# Reshaping an antibody against a Bdellovibrionales RRM protein

Our target was an RRM domain-containing protein from a Bdellovibrionales bacterium: MKVLIENLCSGVSNEDLSCLMGNLKGFVGTYLKKDKSGMSEGVGYALFETLLDGRRAILQCNGIKMHGREIKISPITEIPCSVVRGDFWR

We began with this antibody Fv, each chain numbered sequentially: VH: EVKLVESGGDLVKPGGSLKLSCAASGFTFSKYYMSWVRQTPDKRLEWVATIDPLEDETYYPDSVKGRFTISRDNAKNTLYLQMSSLKSEDTAMYYCARINPAAPPYDIYWGQGTTVTVSS VL: DIELTQSPSSLTVTAGEKVTMSCKSSQSLLNRGSKKNQLTWYQQKPGQPPKLLIYWASNRYSGVPDRFTGSGSGRDFTLTISSVQAEDLAVYYCQNGGPDSMTFGAGTKLELK

Here is the predicted structure of the unmutated complex.
Amino acid sequence: MKVLIENLCSGVSNEDLSCLMGNLKGFVGTYLKKDKSGMSEGVGYALFETLLDGRRAILQCNGIKMHGREIKISPITEIPCSVVRGDFWR
Amino acid sequence: EVKLVESGGDLVKPGGSLKLSCAASGFTFSKYYMSWVRQTPDKRLEWVATIDPLEDETYYPDSVKGRFTISRDNAKNTLYLQMSSLKSEDTAMYYCARINPAAPPYDIYWGQGTTVTVSS
Amino acid sequence: DIELTQSPSSLTVTAGEKVTMSCKSSQSLLNRGSKKNQLTWYQQKPGQPPKLLIYWASNRYSGVPDRFTGSGSGRDFTLTISSVQAEDLAVYYCQNGGPDSMTFGAGTKLELK
Repeated sequence: MKVLIENLCSGVSNEDLSCLMGNLKGFVGTYLKKDKSGMSEGVGYALFETLLDGRRAILQCNGIKMHGREIKISPITEIPCSVVRGDFWR
Repeated sequence: EVKLVESGGDLVKPGGSLKLSCAASGFTFSKYYMSWVRQTPDKRLEWVATIDPLEDETYYPDSVKGRFTISRDNAKNTLYLQMSSLKSEDTAMYYCARINPAAPPYDIYWGQGTTVTVSS
Repeated sequence: DIELTQSPSSLTVTAGEKVTMSCKSSQSLLNRGSKKNQLTWYQQKPGQPPKLLIYWASNRYSGVPDRFTGSGSGRDFTLTISSVQAEDLAVYYCQNGGPDSMTFGAGTKLELK
């Protein structure tokens, strides 16, 4: 299952996302979306092995404060082409 | 204010049954993993059972598997532990615990405990 | 199954002394996804439930005094109290695992002379 992570402060790194989610059952990986200049767009993605694993992750993490802002996590049916990498989907 | 209040601890004979309850308030109960952890008279802490926030999965160590059943009623904000075939080794203070495994930190909140004594 | 071995089982010290206690794991506690050592320290004072002290091996929980220091990685972890005070009389437990499997060490009891 794929999830969308929004409302990230510009200071949130992919390592911060992995730290938050890396212990959750079924976690596969995270990706932080960056603009052309390499700056965070405040948006990231995470992949979980099962639908249930993704639903638990949303339930556990939605609304958690990261660097002072409440993150928003929701299900997504498709990852944008600009974030497709072989490593993310392994 | 988060509160977890355990009840139902009692003196029972070996082979007996007992049901513990944990009343939760001050948080969205259905969002969290809920667990029972016991402390034996020698002060050892032992995990007993966990139920996931979606009620689909329950987890037990081998020492209680098949004898204990964790359940929850999200409408009543109440966690339960049904214990059967009780042994003297089950004598302990039983704590209700709220768990969120997302970092940071591991958000484990402990109740005050209820005492179960299994003695002839 | 992960086993946690705490040593010593008890310590008796004078107030103001430095105390060190050990927690050793049968397997590495480094989580590949989070890159954090998944070891938690709890303090339990007489008549109270356990209280979170240190998470991720070395991070103090909010309100925990600076005299408490967690260290170590992989399989070997240490809790240090730089200058023991009377209110530090407690049993200290290390813990590993998530909601689906939890393991606690047997505890180290701290007593003052």

Every structure and binding effect here was predicted; none was measured.

## Trial 1: Heavy-chain A102L

The heavy-chain A102L variant was predicted to engage the target less strongly than the starting design, our first template. The alanine had lightly brushed target L20, L24, Q60, C61 and I64; with leucine, no reliable binding arrangement emerged. That largely hydrophobic patch may have lacked room for a branched side chain, and alanine stayed.

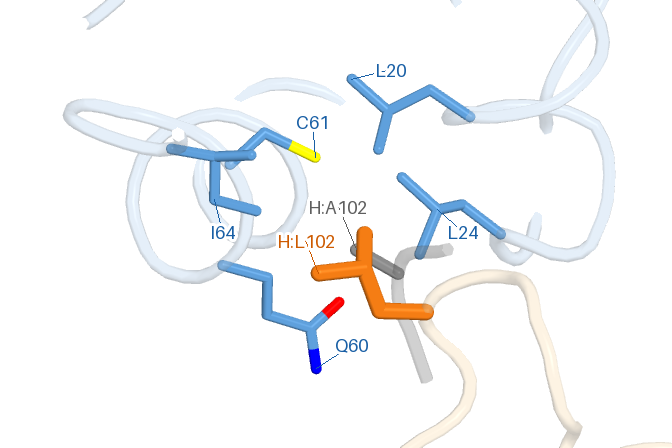
Heavy-chain A102L is shown with the old side chain gray, the new one orange, and target L20, L24, Q60, C61 and I64 blue. Throughout, dashed lines are the polar contacts of just the one model drawn; the text goes by what most predictions agree on, which may be fewer bonds.

## Trial 2: Heavy-chain D52E + P105Y

With heavy-chain D52E + P105Y, the modelled grip was looser than before. The aspartate had formed a salt bridge with target R56, while the proline had made no lasting contact. The variant's placement was uncertain. Glutamate's extra length might have misaligned the charge, or losing proline might have relaxed the loop. Neither change was kept.

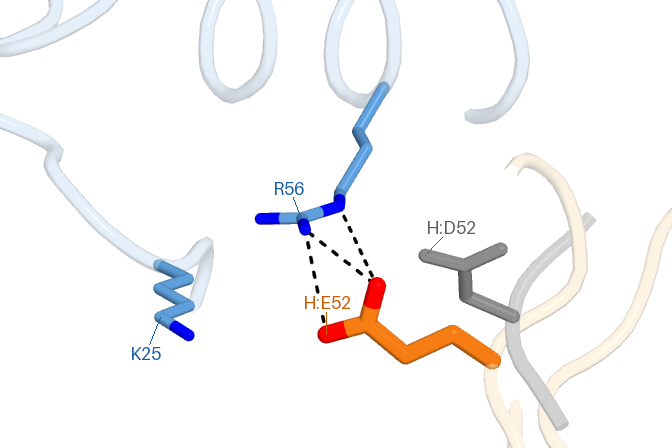
Heavy-chain D52E appears with target K25 and R56.

## Trial 3: Heavy-chain P53Q + E57V

For predicted binding, heavy-chain P53Q + E57V was harmful. The proline had rested against target L59, and the glutamate had paired with target K25 and R56. No dependable complex emerged. Valine cannot form salt bridges, and glutamine is a more polar neighbour for leucine, so either could have been responsible. Both were dropped.

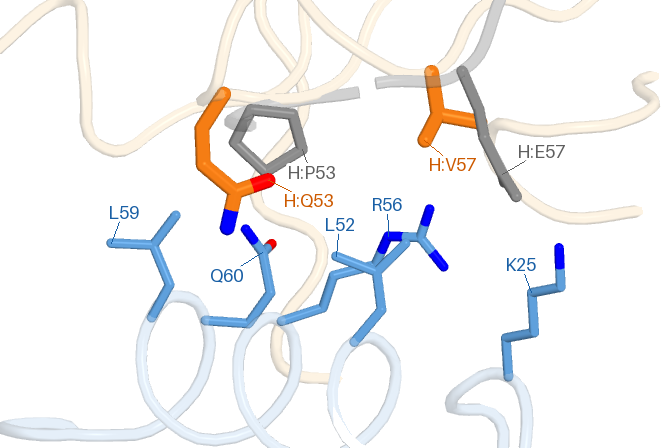
Heavy-chain P53Q + E57V is overlaid on the earlier pose, with target K25, L52, R56, L59 and Q60.

## Trial 4: Heavy-chain A102F + light-chain S34D

This variant was computed to engage the target less strongly than the template did. Heavy-chain A102 had grazed the patch around target Q60 and C61, while light-chain S34 had touched target C19 and hydrogen-bonded to target N23. With no trustworthy new structure, we could only suspect crowding by the ring or a poorly accommodated charge. The template stood.

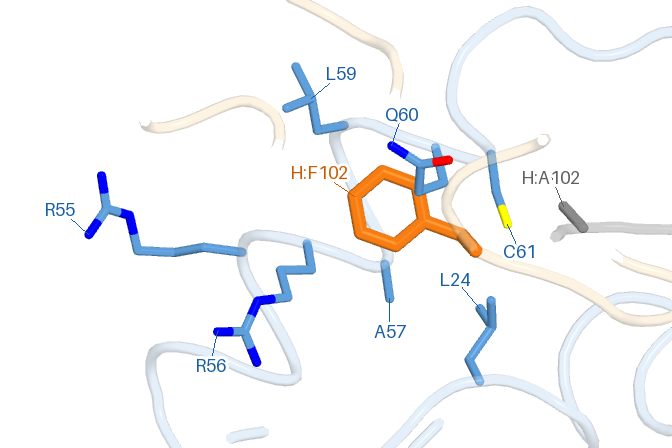
Heavy-chain A102F is overlaid on the earlier pose, with target residues including L24, Q60 and C61.

## Trial 5: Heavy-chain Y106F

The heavy-chain Y106F variant's predicted grip was looser than before. Only a hydroxyl was removed, from a tyrosine with no consistent target contact, yet the binding arrangement was uncertain. The contacts did not explain this result, and tyrosine stayed.

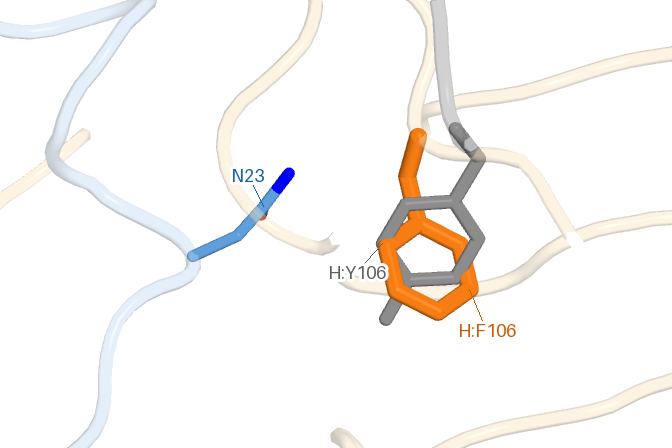
Heavy-chain Y106F appears with target N23.

## Trial 6: Heavy-chain P101L + light-chain G33H

For modelled binding, this pair was beneficial, and it became the template. Heavy-chain P101 had pressed against target L24 and Q60; leucine only skimmed those residues and target L20 and N23. In CDR-L1, meanwhile, a glycine that had scarcely reached target S18, G22 and F27 became a histidine resting against that phenylalanine.

The effects spread. Heavy-chain D52 and P53 gained packing against target R56, and light-chain N31 gained a hydrogen bond to the target G22 backbone. Lost were the heavy-chain E57 salt bridge to target K25 and the hydrogen bonds from the heavy-chain K31 backbone to target Q60 and from light-chain S34 to target N23. The new ring contact was a plausible contributor, but neither change was tested alone.

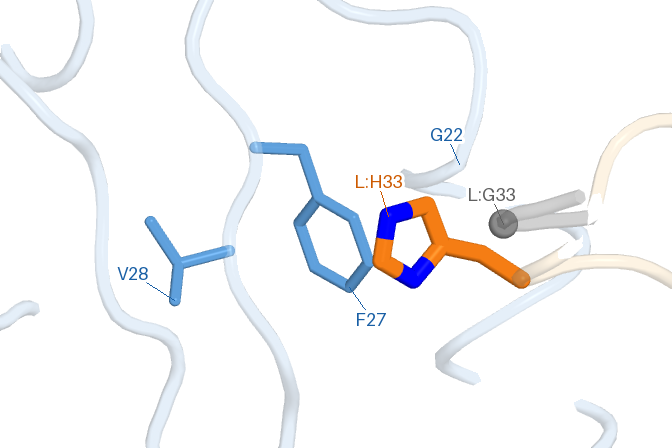
Light-chain G33H appears with target G22, F27 and V28.

## Trial 7: Heavy-chain K31M + Y106T

The heavy-chain K31M + Y106T variant was predicted to engage the target far less strongly than the template did. The lysine had lain against target L59. Notice that in this template the tyrosine had packed against target N23 and hydrogen-bonded to the target C19 backbone. Threonine may have been too short to substitute, though the lysine's loss could also have mattered. The variant had no clear placement and was discarded.

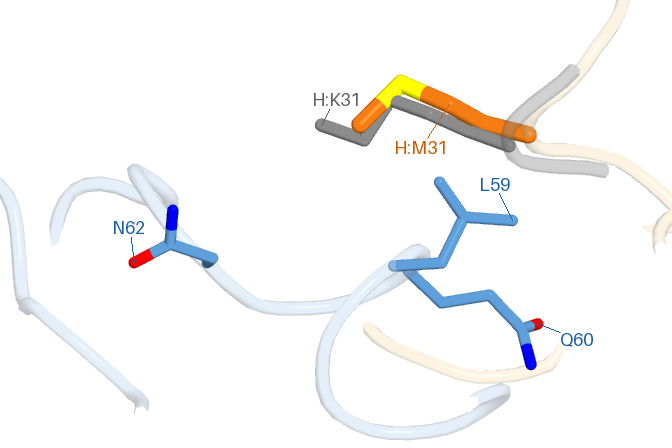
Heavy-chain K31M appears with target L59, Q60 and N62.

## Trial 8: Heavy-chain S30N + Y33L

With heavy-chain S30N + Y33L, the computed grip was much looser. In CDR-H1, the serine had merely grazed target L59, whereas the tyrosine had leaned on target R56 and Q60 and hydrogen-bonded to that arginine. No reliable complex emerged. Losing the flat ring and its hydroxyl seemed the likelier cause, but the pair could not establish that. Neither was retained.

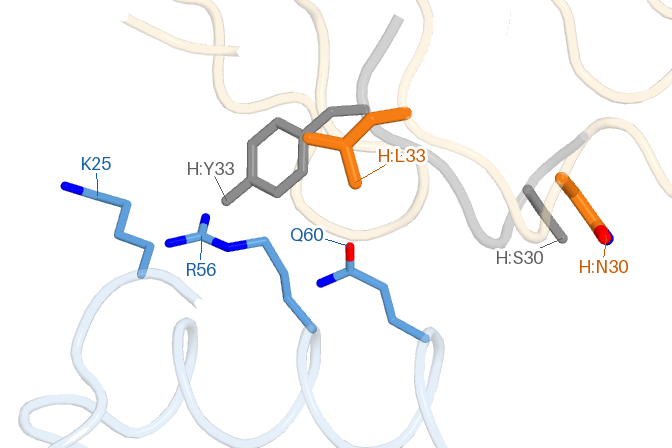
Heavy-chain S30N + Y33L is overlaid on the earlier pose, with target K25, R56 and Q60.

## Trial 9: Heavy-chain L54W

For predicted binding, heavy-chain L54W was very harmful. This CDR-H2 leucine had nestled against target R55, R56 and L59; with tryptophan, the antibody found no convincing fit. That stretch of helix probably suited a medium aliphatic group better than a broad, rigid ring. Leucine remained.

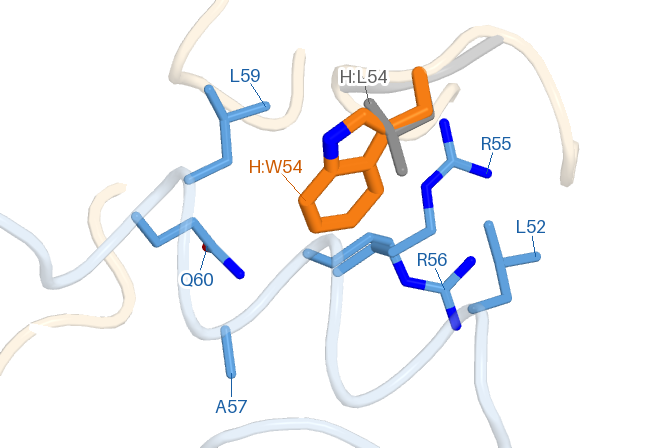
Heavy-chain L54W is overlaid on the earlier pose, with target residues including R55, R56 and L59.

## Trial 10: Heavy-chain Y33F

The heavy-chain Y33F variant was expected to engage the target less strongly than the template did. Phenylalanine preserved the ring that had met target R56 and Q60 but lacked the hydroxyl for bonding to the arginine. Although the new geometry was uncertain, this single change suggested that the hydroxyl mattered. Tyrosine was kept.

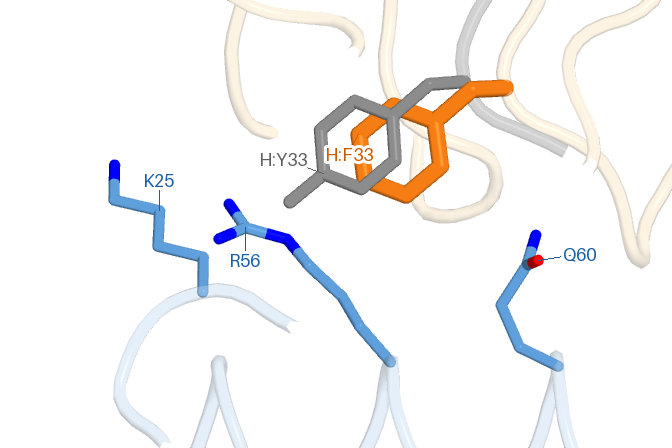
Heavy-chain Y33F appears with target K25, R56 and Q60.

## Trial 11: Heavy-chain Y33D + A102E

The modelled grip of heavy-chain Y33D + A102E was far looser than before. The tyrosine had supported target R56 and Q60, and the alanine had by now settled against target Q60 and C61. An acid near arginine might sound attractive, but aspartate gave up the ring, while glutamate brought bulk and charge to an apparently snug site. No credible arrangement emerged, and both were rejected.

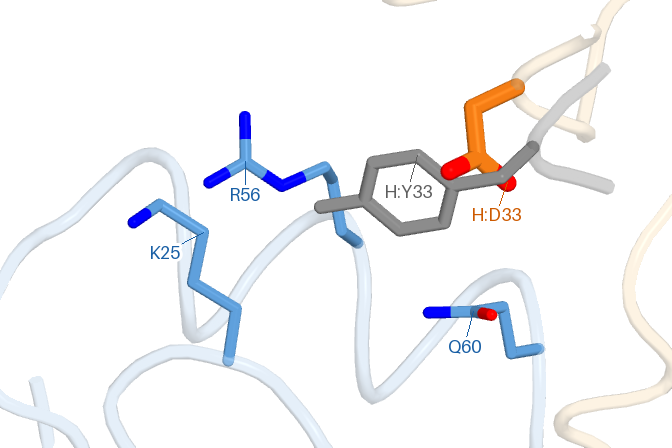
Heavy-chain Y33D is overlaid on the earlier pose, with target K25, R56 and Q60.

## Trial 12: Heavy-chain S30G + Y106F

For computed binding, heavy-chain S30G + Y106F was beneficial, and both were carried forward. Glycine, like serine, only grazed target L59. Phenylalanine gave up the hydrogen bond to the target C19 backbone and the packing against target N23, just brushing those residues and target L20.

These contacts did not explain the gain. Recall that heavy-chain Y106F alone had fared worse in the starting design. Glycine's flexibility might have helped, or the changes adopted in trial 6 might have altered what this site preferred.

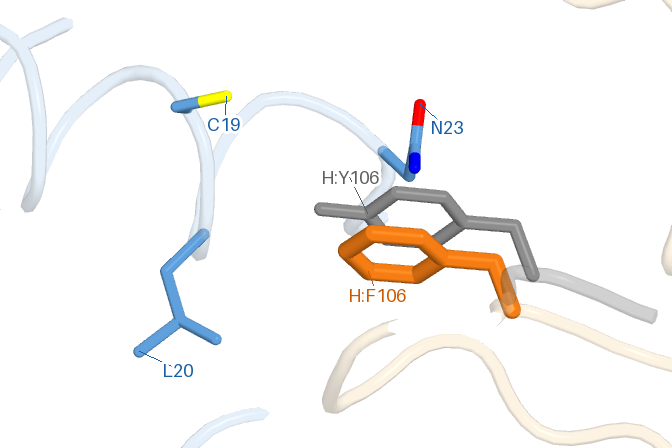
Heavy-chain Y106F appears with target C19, L20 and N23.

## Trial 13: Heavy-chain A103Y

The heavy-chain A103Y variant was predicted to engage the target more strongly than the template did, and replaced it. This CDR-H3 alanine had hardly reached target L20 and I64, whereas tyrosine packed against the isoleucine. The larger ring probably covered hydrophobic surface that a methyl group had left exposed.

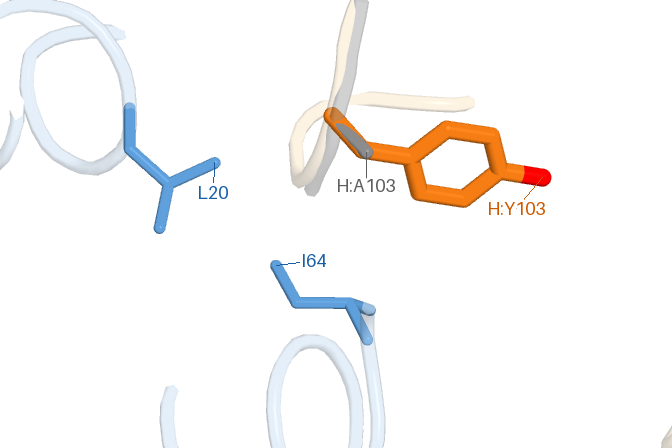
Heavy-chain A103Y appears with target L20 and I64.

## Trial 14: Heavy-chain P104I + F106W

With heavy-chain P104I + F106W, the predicted grip loosened. The proline had skimmed target L20 and the phenylalanine had come to rest on target N23; neither replacement held a steady contact. Heavy-chain Y103 gained packing and a backbone-to-backbone hydrogen bond with target L20, but heavy-chain P53 lost its packing against target L59. The loop may have rearranged at a net cost, and the template stood.

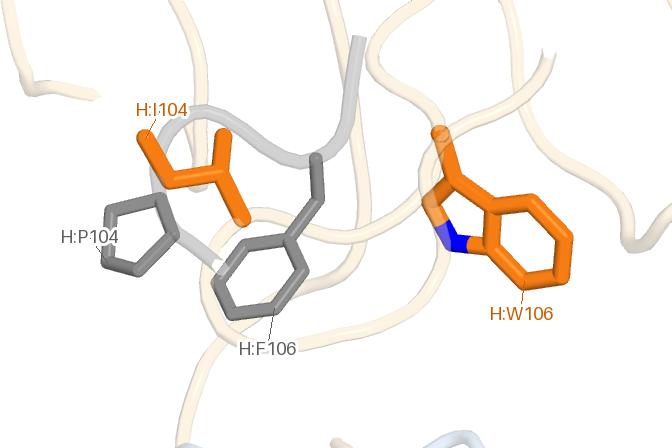
Heavy-chain P104I + F106W is shown with the old binder overlaid on the new pose and no target residue close enough to draw.

## Trial 15: Heavy-chain Y33F + F106L

For modelled binding, heavy-chain Y33F + F106L was severely harmful. It removed both the hydroxyl bonded to target R56 and the ring lying against target N23, leaving no dependable structure. The first change had already been unfavorable alone; leucine may have added to the damage, although the templates differed. Both were dropped.

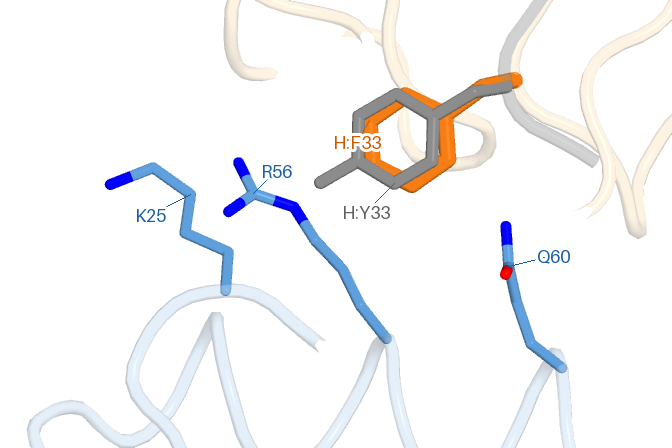
Heavy-chain Y33F is shown with target K25, R56 and Q60.

## Trial 16: Light-chain N31L + S34T

The light-chain N31L + S34T variant was computed to engage the target far less strongly than the template did. The asparagine had hydrogen-bonded to the target G22 backbone, and the serine had sat against target C19. Leucine's side chain cannot make that bond, and threonine's extra methyl might have crowded the cysteine. The new placement was unresolved, and neither change survived.

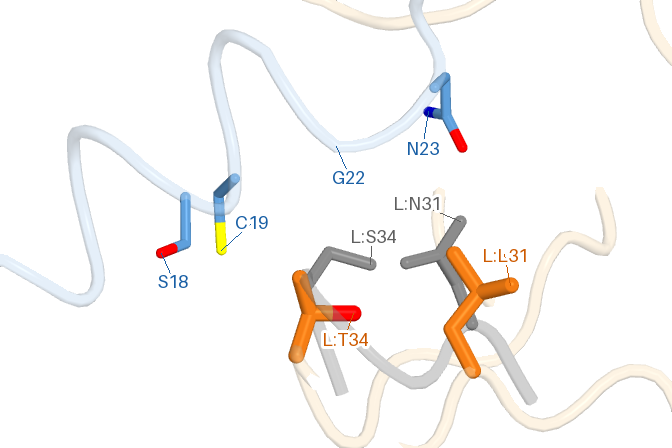
Light-chain N31L + S34T appears with target S18, C19, G22 and N23.

## Trial 17: Heavy-chain F106H

The heavy-chain F106H variant's expected grip was much looser than before. Yet histidine packed against target N23 as phenylalanine had, and light-chain H33 even gained contact with target G22. The contacts therefore offered no explanation, though partly burying a more polar ring might have been costly. Phenylalanine stayed.

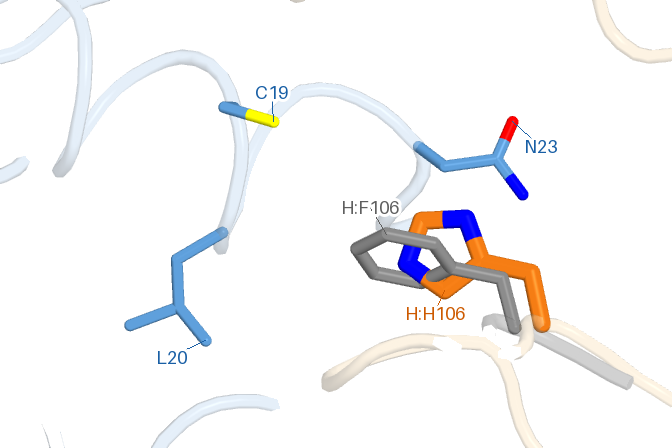
Heavy-chain F106H appears with target C19, L20 and N23.

## Trial 18: Heavy-chain Y59Q

For predicted binding, heavy-chain Y59Q was beneficial, and it was kept. The CDR-H2 tyrosine had only grazed target K25, and glutamine made no lasting target contact. However, nearby heavy-chain E57 regained its salt bridge with target K25. The benefit may thus have been indirect, with removal of the ring letting the charges meet.

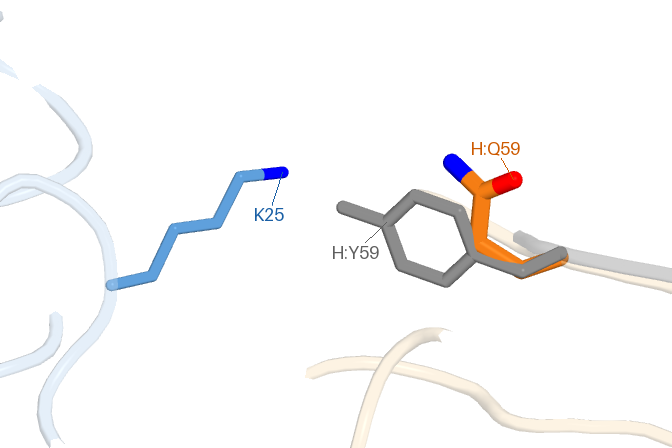
Heavy-chain Y59Q appears with target K25.

## The best design overall

The best design combined heavy-chain S30G + Y59Q + P101L + A103Y + Y106F with light-chain G33H. Its predicted binding was far better than the starting design's, and its interface was modelled with confidence.

Here is its sequence: VH: EVKLVESGGDLVKPGGSLKLSCAASGFTFGKYYMSWVRQTPDKRLEWVATIDPLEDETQYPDSVKGRFTISRDNAKNTLYLQMSSLKSEDTAMYYCARINLAYPPFDIYWGQGTTVTVSS VL: DIELTQSPSSLTVTAGEKVTMSCKSSQSLLNRHSKKNQLTWYQQKPGQPPKLLIYWASNRYSGVPDRFTGSGSGRDFTLTISSVQAEDLAVYYCQNGGPDSMTFGAGTKLELK

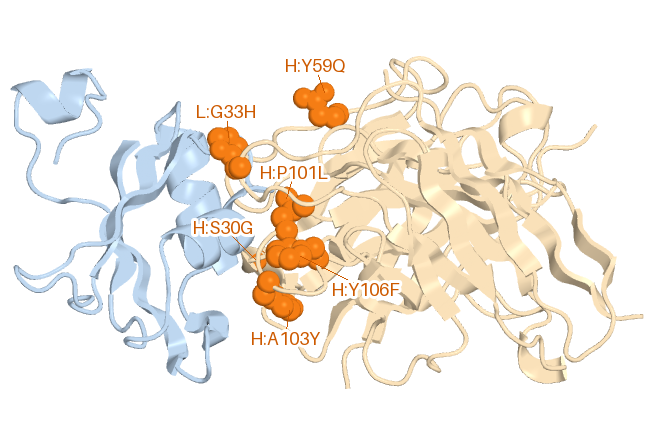
The whole final complex is shown with the target pale blue, the binder pale orange, and side chains that differ from the start as orange spheres.

## What this target wanted from a binder

Around the target helix carrying R55, R56, L59 and Q60, the predictions favored acids beside well-fitted packing groups. Heavy-chain D52 and E57 paired with target R56, while heavy-chain E57 and light-chain D100 paired with target K25 in a nearby loop. Heavy-chain position 33 did best as tyrosine and position 54 as leucine. Heavy-chain K31 lay against target L59 and hydrogen-bonded to the target N62 backbone.

In heavy-chain CDR-H3, the preferred size depended on position: a small alanine at 102 against target Q60 and C61, but a tyrosine at 103 reaching target I64. Heavy-chain position 106 depended on context, with phenylalanine clearly preferred to histidine.

On the light chain, the favored design placed the H33 ring against target F27 and V28, with a hydrogen bond to the former's backbone. Small light-chain S34 met target C19, and the amides of light-chain N31 and Q38 bonded to the target G22 backbone and target N23, respectively.

So what should we avoid? The predictions argued against extra bulk at heavy-chain 54 and 102, and against removing the heavy-chain Y33 hydroxyl. More tentatively, since those changes came only in pairs, they favored leaving heavy-chain D52 and E57 and light-chain N31 and S34 as they were.